Target, an SgcJ/EcaC family oxidoreductase from Actinomadura: MTDNETAVRDLFDQLCTAWADGDAEAFAALYADDATSISPMAFASGRDAVRDRMAGAFAGPFKGTRLHDEFHSVRFPSPTTALVTVRSVALRPGEEPASASGWLHATWVLGTDGDGWKVHAFHGCPEA

Starting antibody Fv, with each chain numbered sequentially: VH: EVQLVESGGGLVQPKGSLKLSCAASGFDFSSYIMNWVRQAPGKGLEWVARIKTEANDYVTYYADSVKDRFTISRDDSQSMLYLQMNNLKTEDTAMYYCVRGSFFYWGQGTSVTVSS VL: DIQMTQSPASLSASVGETVTITCRASGNIRSRLAWFQQKQGKSPQLLVYNAANLADGVPSRFSGSGSGTQYSLKINSLQPEDFGSYYCQHNYNNRWTFGGGTKLEIK

Folding the sequences together gives this model.
């Protein structure tokens, strides 16, 4: 595993930890200031919009959940850009991935310009 | 503008008690995990306590050095964070900082001196 | 608890020099590491979070790196305002610990 691939996977671990903590500030801090997030529920433009959206979600539908990611691929179209495709689900307490519903397929666009890796775009699509 | 203002510090004798307060403004306080961090004079930083939000049932965590003596609490309706310090020791002498979430905003601190 | 061993404890350097401060964690912290700068008489200020992400407003001469148990803060081309104390901190779990600090002094 390359240094860049390790950094990208650690970023996903950091996203999962912030989710489990219900920590919208820490979650959004992993996004670039001008990042976009597209999901079936909403379009969020900018880090502040991501923070506000996730704060609401952690107080409501995602309360008490943990994020589970299954990686399809991690690719580097350039030394400063990563494309990550995952299959993800929010697990309720005690729930196992094998019996969970509400899976998404997602593409994450990550970037770095010497200030660490950050999310520049997220796009999630419900699994049929 | 995010602001965190600590108060309630002072001089206290060993085995005494103090309650620190942190008044928060400029953000939705109820949505943020809060911490206390301290720094003894001339020494490094030490994490003291953490309290999560309603989303995590207000679960608390404490450094071993203060466990069972200190209690962190919050009042989301008043945007206040608290630290009740009981059975104080000289080694609790420090500047105490209120810290929002994952370390992005620190208050200015309130000084606690525990001395005979 | 995870222990953070920070080195060096003190460092003298001249303006324009490049310096590196290191932190070693007693267990894998998965890049959940922050760096803080503290000037005399002031609150700590965040420089780097998640090992390599610069906080808003931090000059690009600061950079963080590392993974697993080994992490570094590098300051290129030191400026007069960079002298002070530096701390690493893991936030891998709900029980934070800080490194012992590095006092960076002008030579």
């Amino acid at each position: 595993m390359t240094d860049n691939e390790t950094a990208v996977r650690d970023l996903f671990d950091q996203l999962c930890t912030a989710w489990a903590d219900g920590d919208a500030e820490a979650f959004a801090a992993l996004y670039a200031d001008d990042a976009t997030s597209i999901s079936p529920m909403a379009f969020a433009s900018g880090r502040d919009a991501v923070r506000d959206r996730m704060a609401g979600a952690f107080a409501g539908p995602f309360k008490g959940t943990r994020l589970h990611d299954e990686f399809h691929s991690v690719r580097f179209p350039s030394p400063t850009t990563a494309l990550v495709t995952v299959r993800s689900v929010a697990l309720r307490p005690g729930e196992e991935p094998a019996s969970a519903s509400g899976w998404l397929h997602a593409t994450w666009v990550l970037g770095t310009d010497g200030d660490g890796w950050k999310v520049h775009a997220f796009h999630g699509c419900p699994e049929a | 503008e995010v602001q965190l203002v600590e108060s309630g510090g002072g001089l206290v004798q060993p085995k005494g008690s103090l309650k620190l307060s942190c008044a928060a403004s400029g953000f939705d306080f109820s949505s943020y995990i809060m911490n206390w961090v301290r720094q003894a004079p001339g020494k490094g930083l030490e994490w003291v306590a953490r309290i999560k939000t309603e989303a995590n049932d207000y679960v608390t965590y404490y450094a071993d050095s203060v466990k069972d003596r200190f209690t962190i609490s919050r009042d989301d309706s008043q945007s206040m964070l608290y630290l009740q310090m009981n059975n104080l020791k000289t080694e609790d002498t420090a500047m105490y900082y209120c810290v929002r979430g994952s370390f992005f905003y620190w208050g200015q601190g309130t000084s606690v001196t525990v001395s005979s | 608890d995870i222990q953070m061993t920070q080195s060096p404890a003190s460092l003298s350097a001249s303006v324009g020099e490049t310096v590196t401060i290191t932190c070693r964690a007693s267990g894998n912290i998965r890049s959940r590491l922050a760096w803080f700068q503290q000037k005399q008489g002031k609150s700590p200020q965040l420089l780097v979070y998640n090992a390599a992400n610069l906080a808003d407003g931090v000059p690009s001469r600061f950079s963080g790196s590392g993974s697993g148990t080994q992490y570094s803060l590098k300051i290129n081309s030191l400026q007069p305002e960079d002298f002070g104390s530096y701390y690493c901190q893991h936030n891998y779990n709900n029980r934070w610990t800080f490194g012992g600090g590095t006092k960076l002094e002008i030579k």

Every structure and binding outcome described here was computed, not measured.

The first design made the light-chain change N53M in CDR-L2, where Asn53 had packed against Gly116 in a target loop. Making this change was predicted to lower binding. The variant could not be placed reliably on the target, so its contacts were unknown. A long, flexible methionine may have been a poor fit against the loop backbone. The starting design remained the current lead.

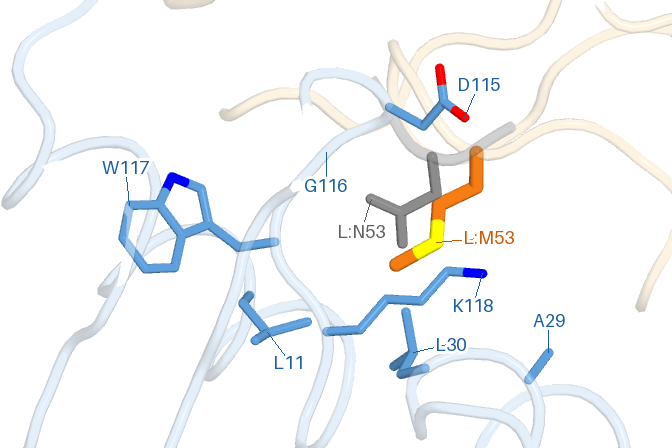
Light-chain N53M near target Leu30 and Asp115 to Lys118, with the old side chain gray, the new one orange and target residues blue. Dashes in these pictures mark polar contacts in a single prediction; the discussion ignores those that don't recur across predictions.

The next design combined heavy-chain I33R+D57Y. Ile33 in CDR-H1 had packed on target Asp21 and Asp23, while Asp57 in CDR-H2 had only grazed target Lys63. In terms of predicted binding, the pair was a step backward from the current lead, and it was dropped. No dependable model of the complex emerged. Arginine might seem suited to two aspartates, but it could have been too long for the space, and tyrosine removed a negative charge near a lysine. The two effects could not be separated.

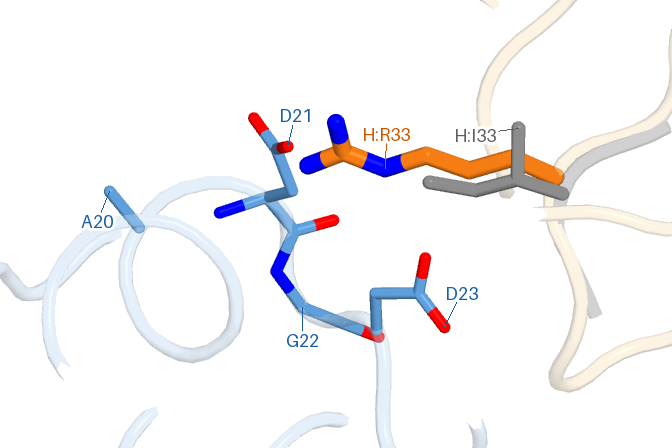
Heavy-chain I33R beside target Ala20 to Asp23, with the variant laid onto the earlier design's pose.

Light-chain W96L replaced a CDR-L3 tryptophan that had no consistent contact with the target. Against the current lead, it was predicted to give a better binder, and it was carried forward. Leu96 made no lasting contact either, but heavy-chain Ser102 now packed on target Glu25. The effect was presumably indirect, perhaps because a smaller side chain let the neighboring CDR-H3 settle differently.

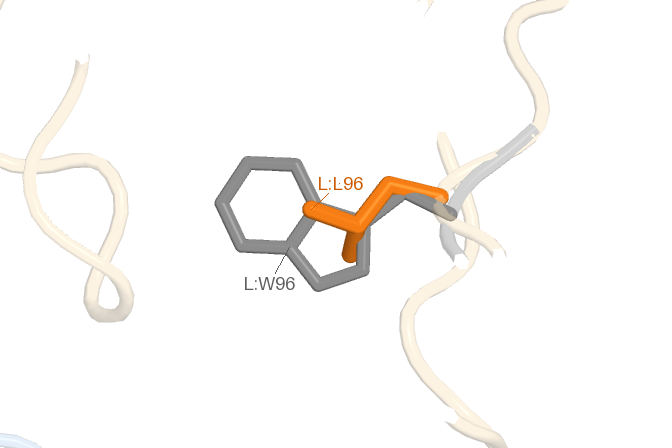
Light-chain W96L, with no target residue close enough to be drawn.

Light-chain R30N+S31R moved an arginine one place along CDR-L1. Arg30 had formed a salt bridge with target Asp13, Ser31 had hydrogen-bonded to target Asp10, and both backbones had bonded to target Gln14. The pair yielded a binder predicted to grip about as firmly as the current lead, and it was not kept. Asn30 only brushed Asp10, while Arg31 formed a salt bridge with it. One charge pair on this acidic stretch had apparently been traded for another, amid several shifts elsewhere.

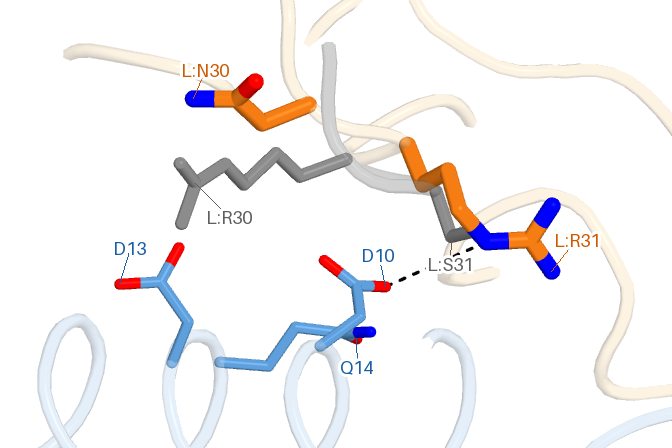
Light-chain R30N+S31R with target Asp10, Asp13 and Gln14.

Heavy-chain N56Q lengthened a CDR-H2 residue that had hydrogen-bonded to the backbone of target Ala20 and packed on Asp21. With this change introduced, binding was expected to improve, and the design became the current lead. Gln56 packed on target Asp21 and Gly22. Heavy-chain Ala55 gained packing on target Ala59, and heavy-chain Asp57 took over from Glu54 as the salt-bridge partner of target Lys63. Some other contacts were lost, but the longer amide seemed to seat CDR-H2 more favorably overall.

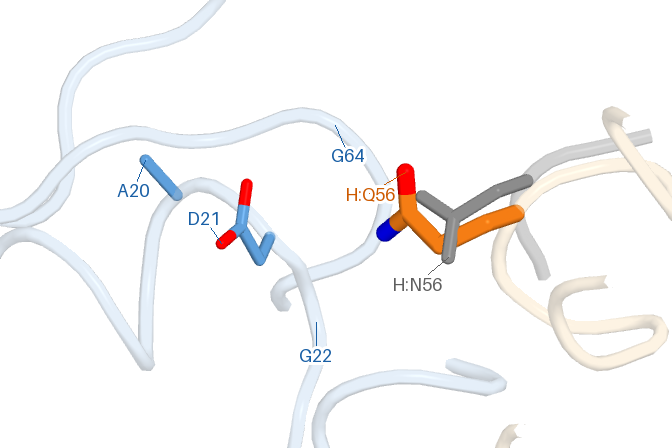
Heavy-chain N56Q near target Ala20, Asp21 and Gly22, with the old binder laid onto the new pose.

Heavy-chain Y32E altered a CDR-H1 tyrosine that had packed on target Glu25 and Arg51 and hydrogen-bonded to the latter. The prediction flagged it as probably far looser than the current lead, and it was discarded. The binding position became uncertain. Glutamate could in principle pair with Arg51, but it gave up the ring's packing surface and likely brought a negative charge close to Glu25.

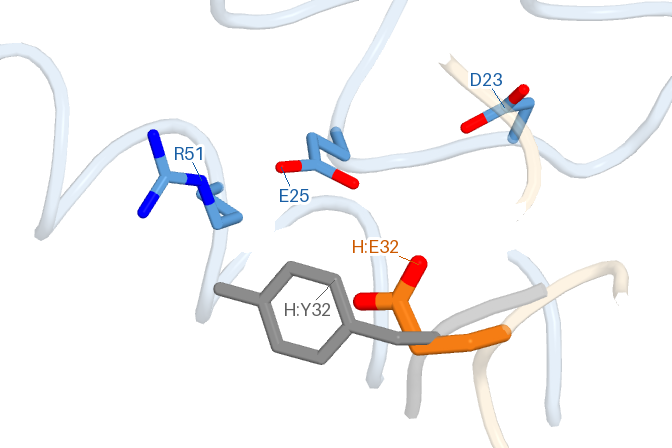
Heavy-chain Y32E with target Asp23, Glu25 and Arg51.

The next design joined heavy-chain S30D with light-chain N53L+R95Q. Ser30 in CDR-H1 and Arg95 in CDR-L3 had no regular target contacts, and Asn53 by then only skimmed target Leu30 and Asp115 to Trp117. Making these changes raised predicted binding, and all three entered the current lead. Asp30 and Gln95 also lacked steady contacts, while Leu53 packed on target Gly116 and Lys118. A compact, branched side chain may have fitted where methionine had not, although none of the three changes could be credited alone.

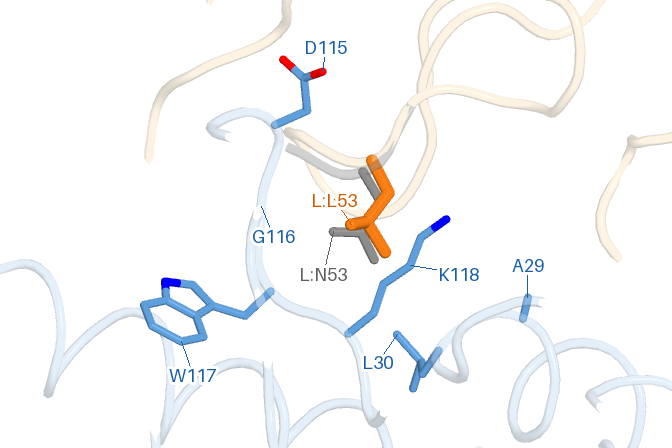
Light-chain N53L beside target Ala29, Leu30 and Asp115 to Lys118.

Light-chain L54I changed a CDR-L2 leucine that had packed on target Asp115. In terms of predicted binding, it was neither a clear gain nor a clear loss, and the current lead stood. Ile54 packed on the same residue, suggesting that either shape served here. Light-chain Asp56 also came near the like-charged target Asp33, without an evident net cost.

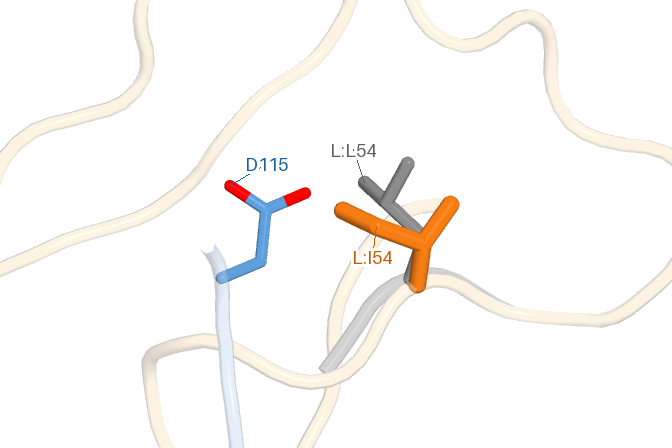
Light-chain L54I next to target Asp115.

Heavy-chain S31W was then combined with light-chain R32S. Ser31 in CDR-H1 had hydrogen-bonded to target Arg51. Arg32 in CDR-L1 had lain across Asp13, Gln14 and Thr17 of a target helix, with a salt bridge to Asp13 and hydrogen bonds to its backbone and to Thr17. Against the current lead, the pair was predicted to give a much poorer binder and was set aside. Trp31 packed on target Asp52 and Ala55 instead of bonding to Arg51, and Ser32 scarcely reached Gln14. Losing the arginine's network was a plausible cause, though the tryptophan may have contributed.

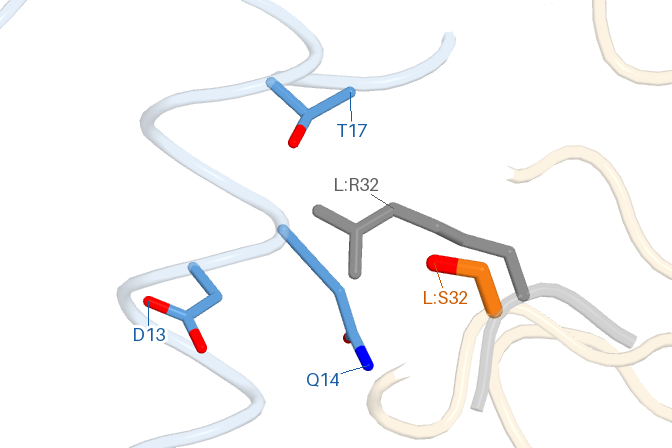
Light-chain R32S with target Asp13, Gln14 and Thr17.

Another design paired heavy-chain S31N with light-chain N50L. Ser31 again started from its hydrogen bond to target Arg51, and Asn50 in CDR-L2 had packed on target Gln14. This yielded a binder predicted to grip far less firmly than the current lead, and neither change was retained. Asn31 packed on target Ala55, and Leu50 on target Gln14 and Leu30. The Ser31 hydrogen bond disappeared, as did the salt bridges from heavy-chain Asp57 and light-chain Arg30, and heavy-chain Arg100 approached the like-charged target Arg51. Added packing apparently could not offset the disturbed polar contacts.

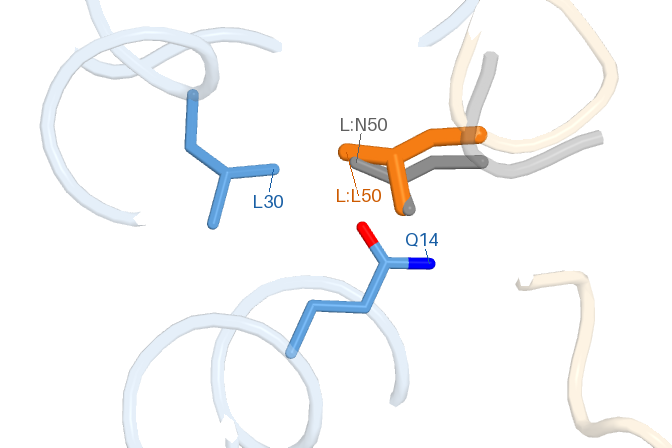
Light-chain N50L with target Gln14 and Leu30.

Heavy-chain T53P in CDR-H2 came with light-chain L33V in CDR-L1, and neither original residue had touched the target consistently. With both introduced, binding was expected to improve, and this design became the current lead. The new residues made no persistent contacts themselves. However, heavy-chain Lys52 gained a hydrogen bond to the backbone of target Asp21, and light-chain Asn94 also bonded to Asp21. Proline may have steadied CDR-H2, or valine may have adjusted the light-chain loops.

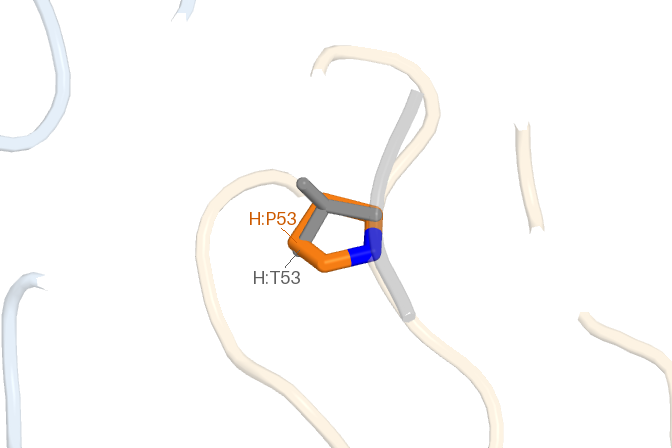
Heavy-chain T53P, with no target residue near enough to show.

Light-chain N50P replaced the asparagine that, in the current lead, both packed on and hydrogen-bonded to target Gln14. It was flagged as probably much looser in the prediction and was not adopted. The modelled complex was too uncertain to read contacts from. Like leucine, proline lacked an amide to partner Gln14, and it may also have distorted the start of CDR-L2.

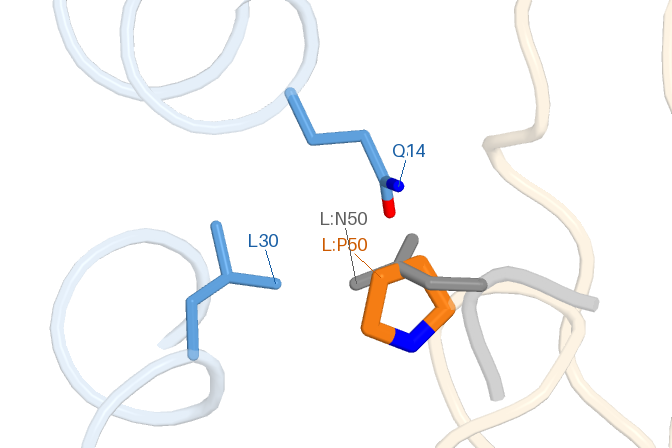
Light-chain N50P near target Gln14 and Leu30.

Light-chain L53A shortened the leucine that had packed on target Gly116 and Lys118. Making this change lowered predicted binding, so leucine stayed. Ala53 made only glancing contact with target Asp115, Gly116 and Lys118, and a new backbone hydrogen bond from light-chain Ser31 to target Gln14 did not compensate. With the methionine result, this suggested that the site needed enough bulk in the appropriate shape.

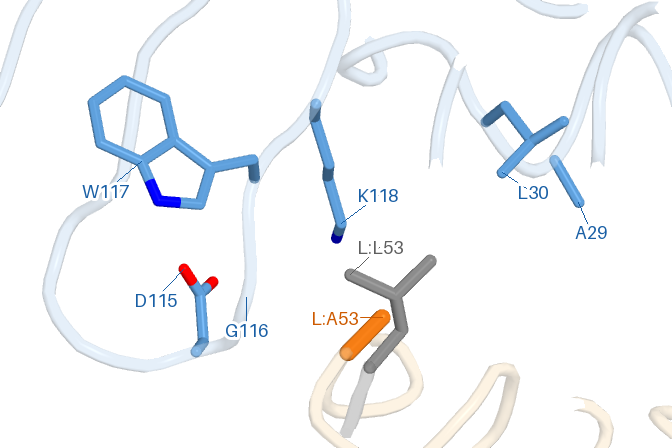
Light-chain L53A beside target Ala29, Leu30 and Asp115 to Lys118.

Heavy-chain G101D was combined with light-chain L54I. Gly101 in CDR-H3 had lightly touched target Glu25, and Leu54 by then only grazed target Asp115 and Lys118. In terms of predicted binding, the pair was a large step backward from the current lead and was dropped. No trustworthy binding arrangement was found. Since L54I alone had been neutral in an earlier lead, G101D was the likelier cause, perhaps through repulsion from Glu25 or loss of glycine's backbone freedom.

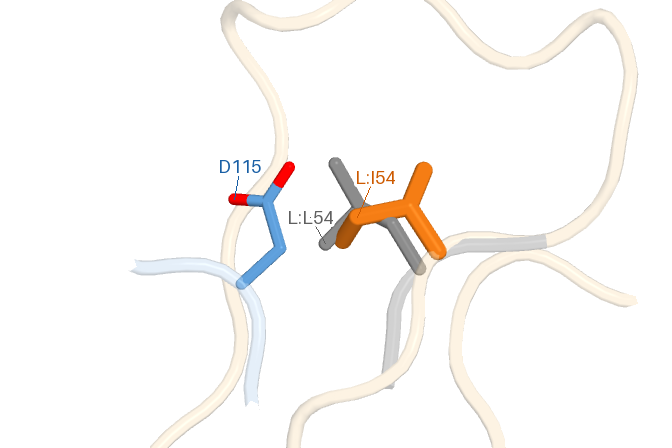
Light-chain L54I shown with target Asp115.

The best design overall carried heavy-chain S30D+T53P+N56Q and light-chain L33V+N53L+R95Q+W96L. It was predicted to bind far better than the starting design, with a confidently modelled interface.

Final sequence: VH: EVQLVESGGGLVQPKGSLKLSCAASGFDFDSYIMNWVRQAPGKGLEWVARIKPEAQDYVTYYADSVKDRFTISRDDSQSMLYLQMNNLKTEDTAMYYCVRGSFFYWGQGTSVTVSS VL: DIQMTQSPASLSASVGETVTITCRASGNIRSRVAWFQQKQGKSPQLLVYNAALLADGVPSRFSGSGSGTQYSLKINSLQPEDFGSYYCQHNYNNQLTFGGGTKLEIK

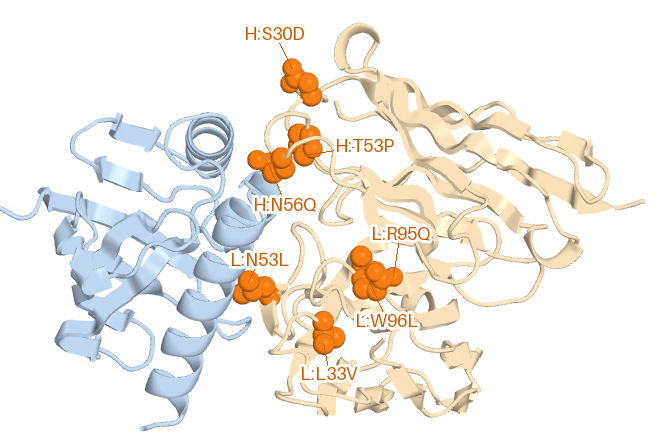
The whole final complex, with the target pale blue, the binder pale orange and side chains that differ from the start as orange spheres.

The predictions favored a binder that met this target's acidic residues with positive charges and hydrogen bonds. Light-chain Arg30 and Arg32 paired with target Asp13, heavy-chain Lys52 and light-chain Asn94 with Asp21, and heavy-chain Arg100 and Ser102 with Glu25. The target's Lys63 and Arg47 were met by heavy-chain Asp57 and light-chain Asp56, respectively.

Around target Glu25 and Arg51, the models preferred an aromatic hydrogen-bonding residue at heavy-chain 32, with small residues at heavy-chain 31 and 101, though those two were only changed in combinations. They favored amides at light-chain 50, facing target Gln14, and at heavy-chain 56, where glutamine reached target Gly22 and the Phe58 backbone. Leucine suited light-chain 53 against target Gly116 and Lys118, while light-chain 54 tolerated isoleucine. Changes just behind the interface, such as light-chain W96L, could also help.

The predictions argued against acidic side chains near target Glu25, nonpolar replacements for light-chain Asn50, and methionine or alanine at light-chain 53. Less certainly, they also disfavored shortening light-chain Arg32 or enlarging heavy-chain Ile33.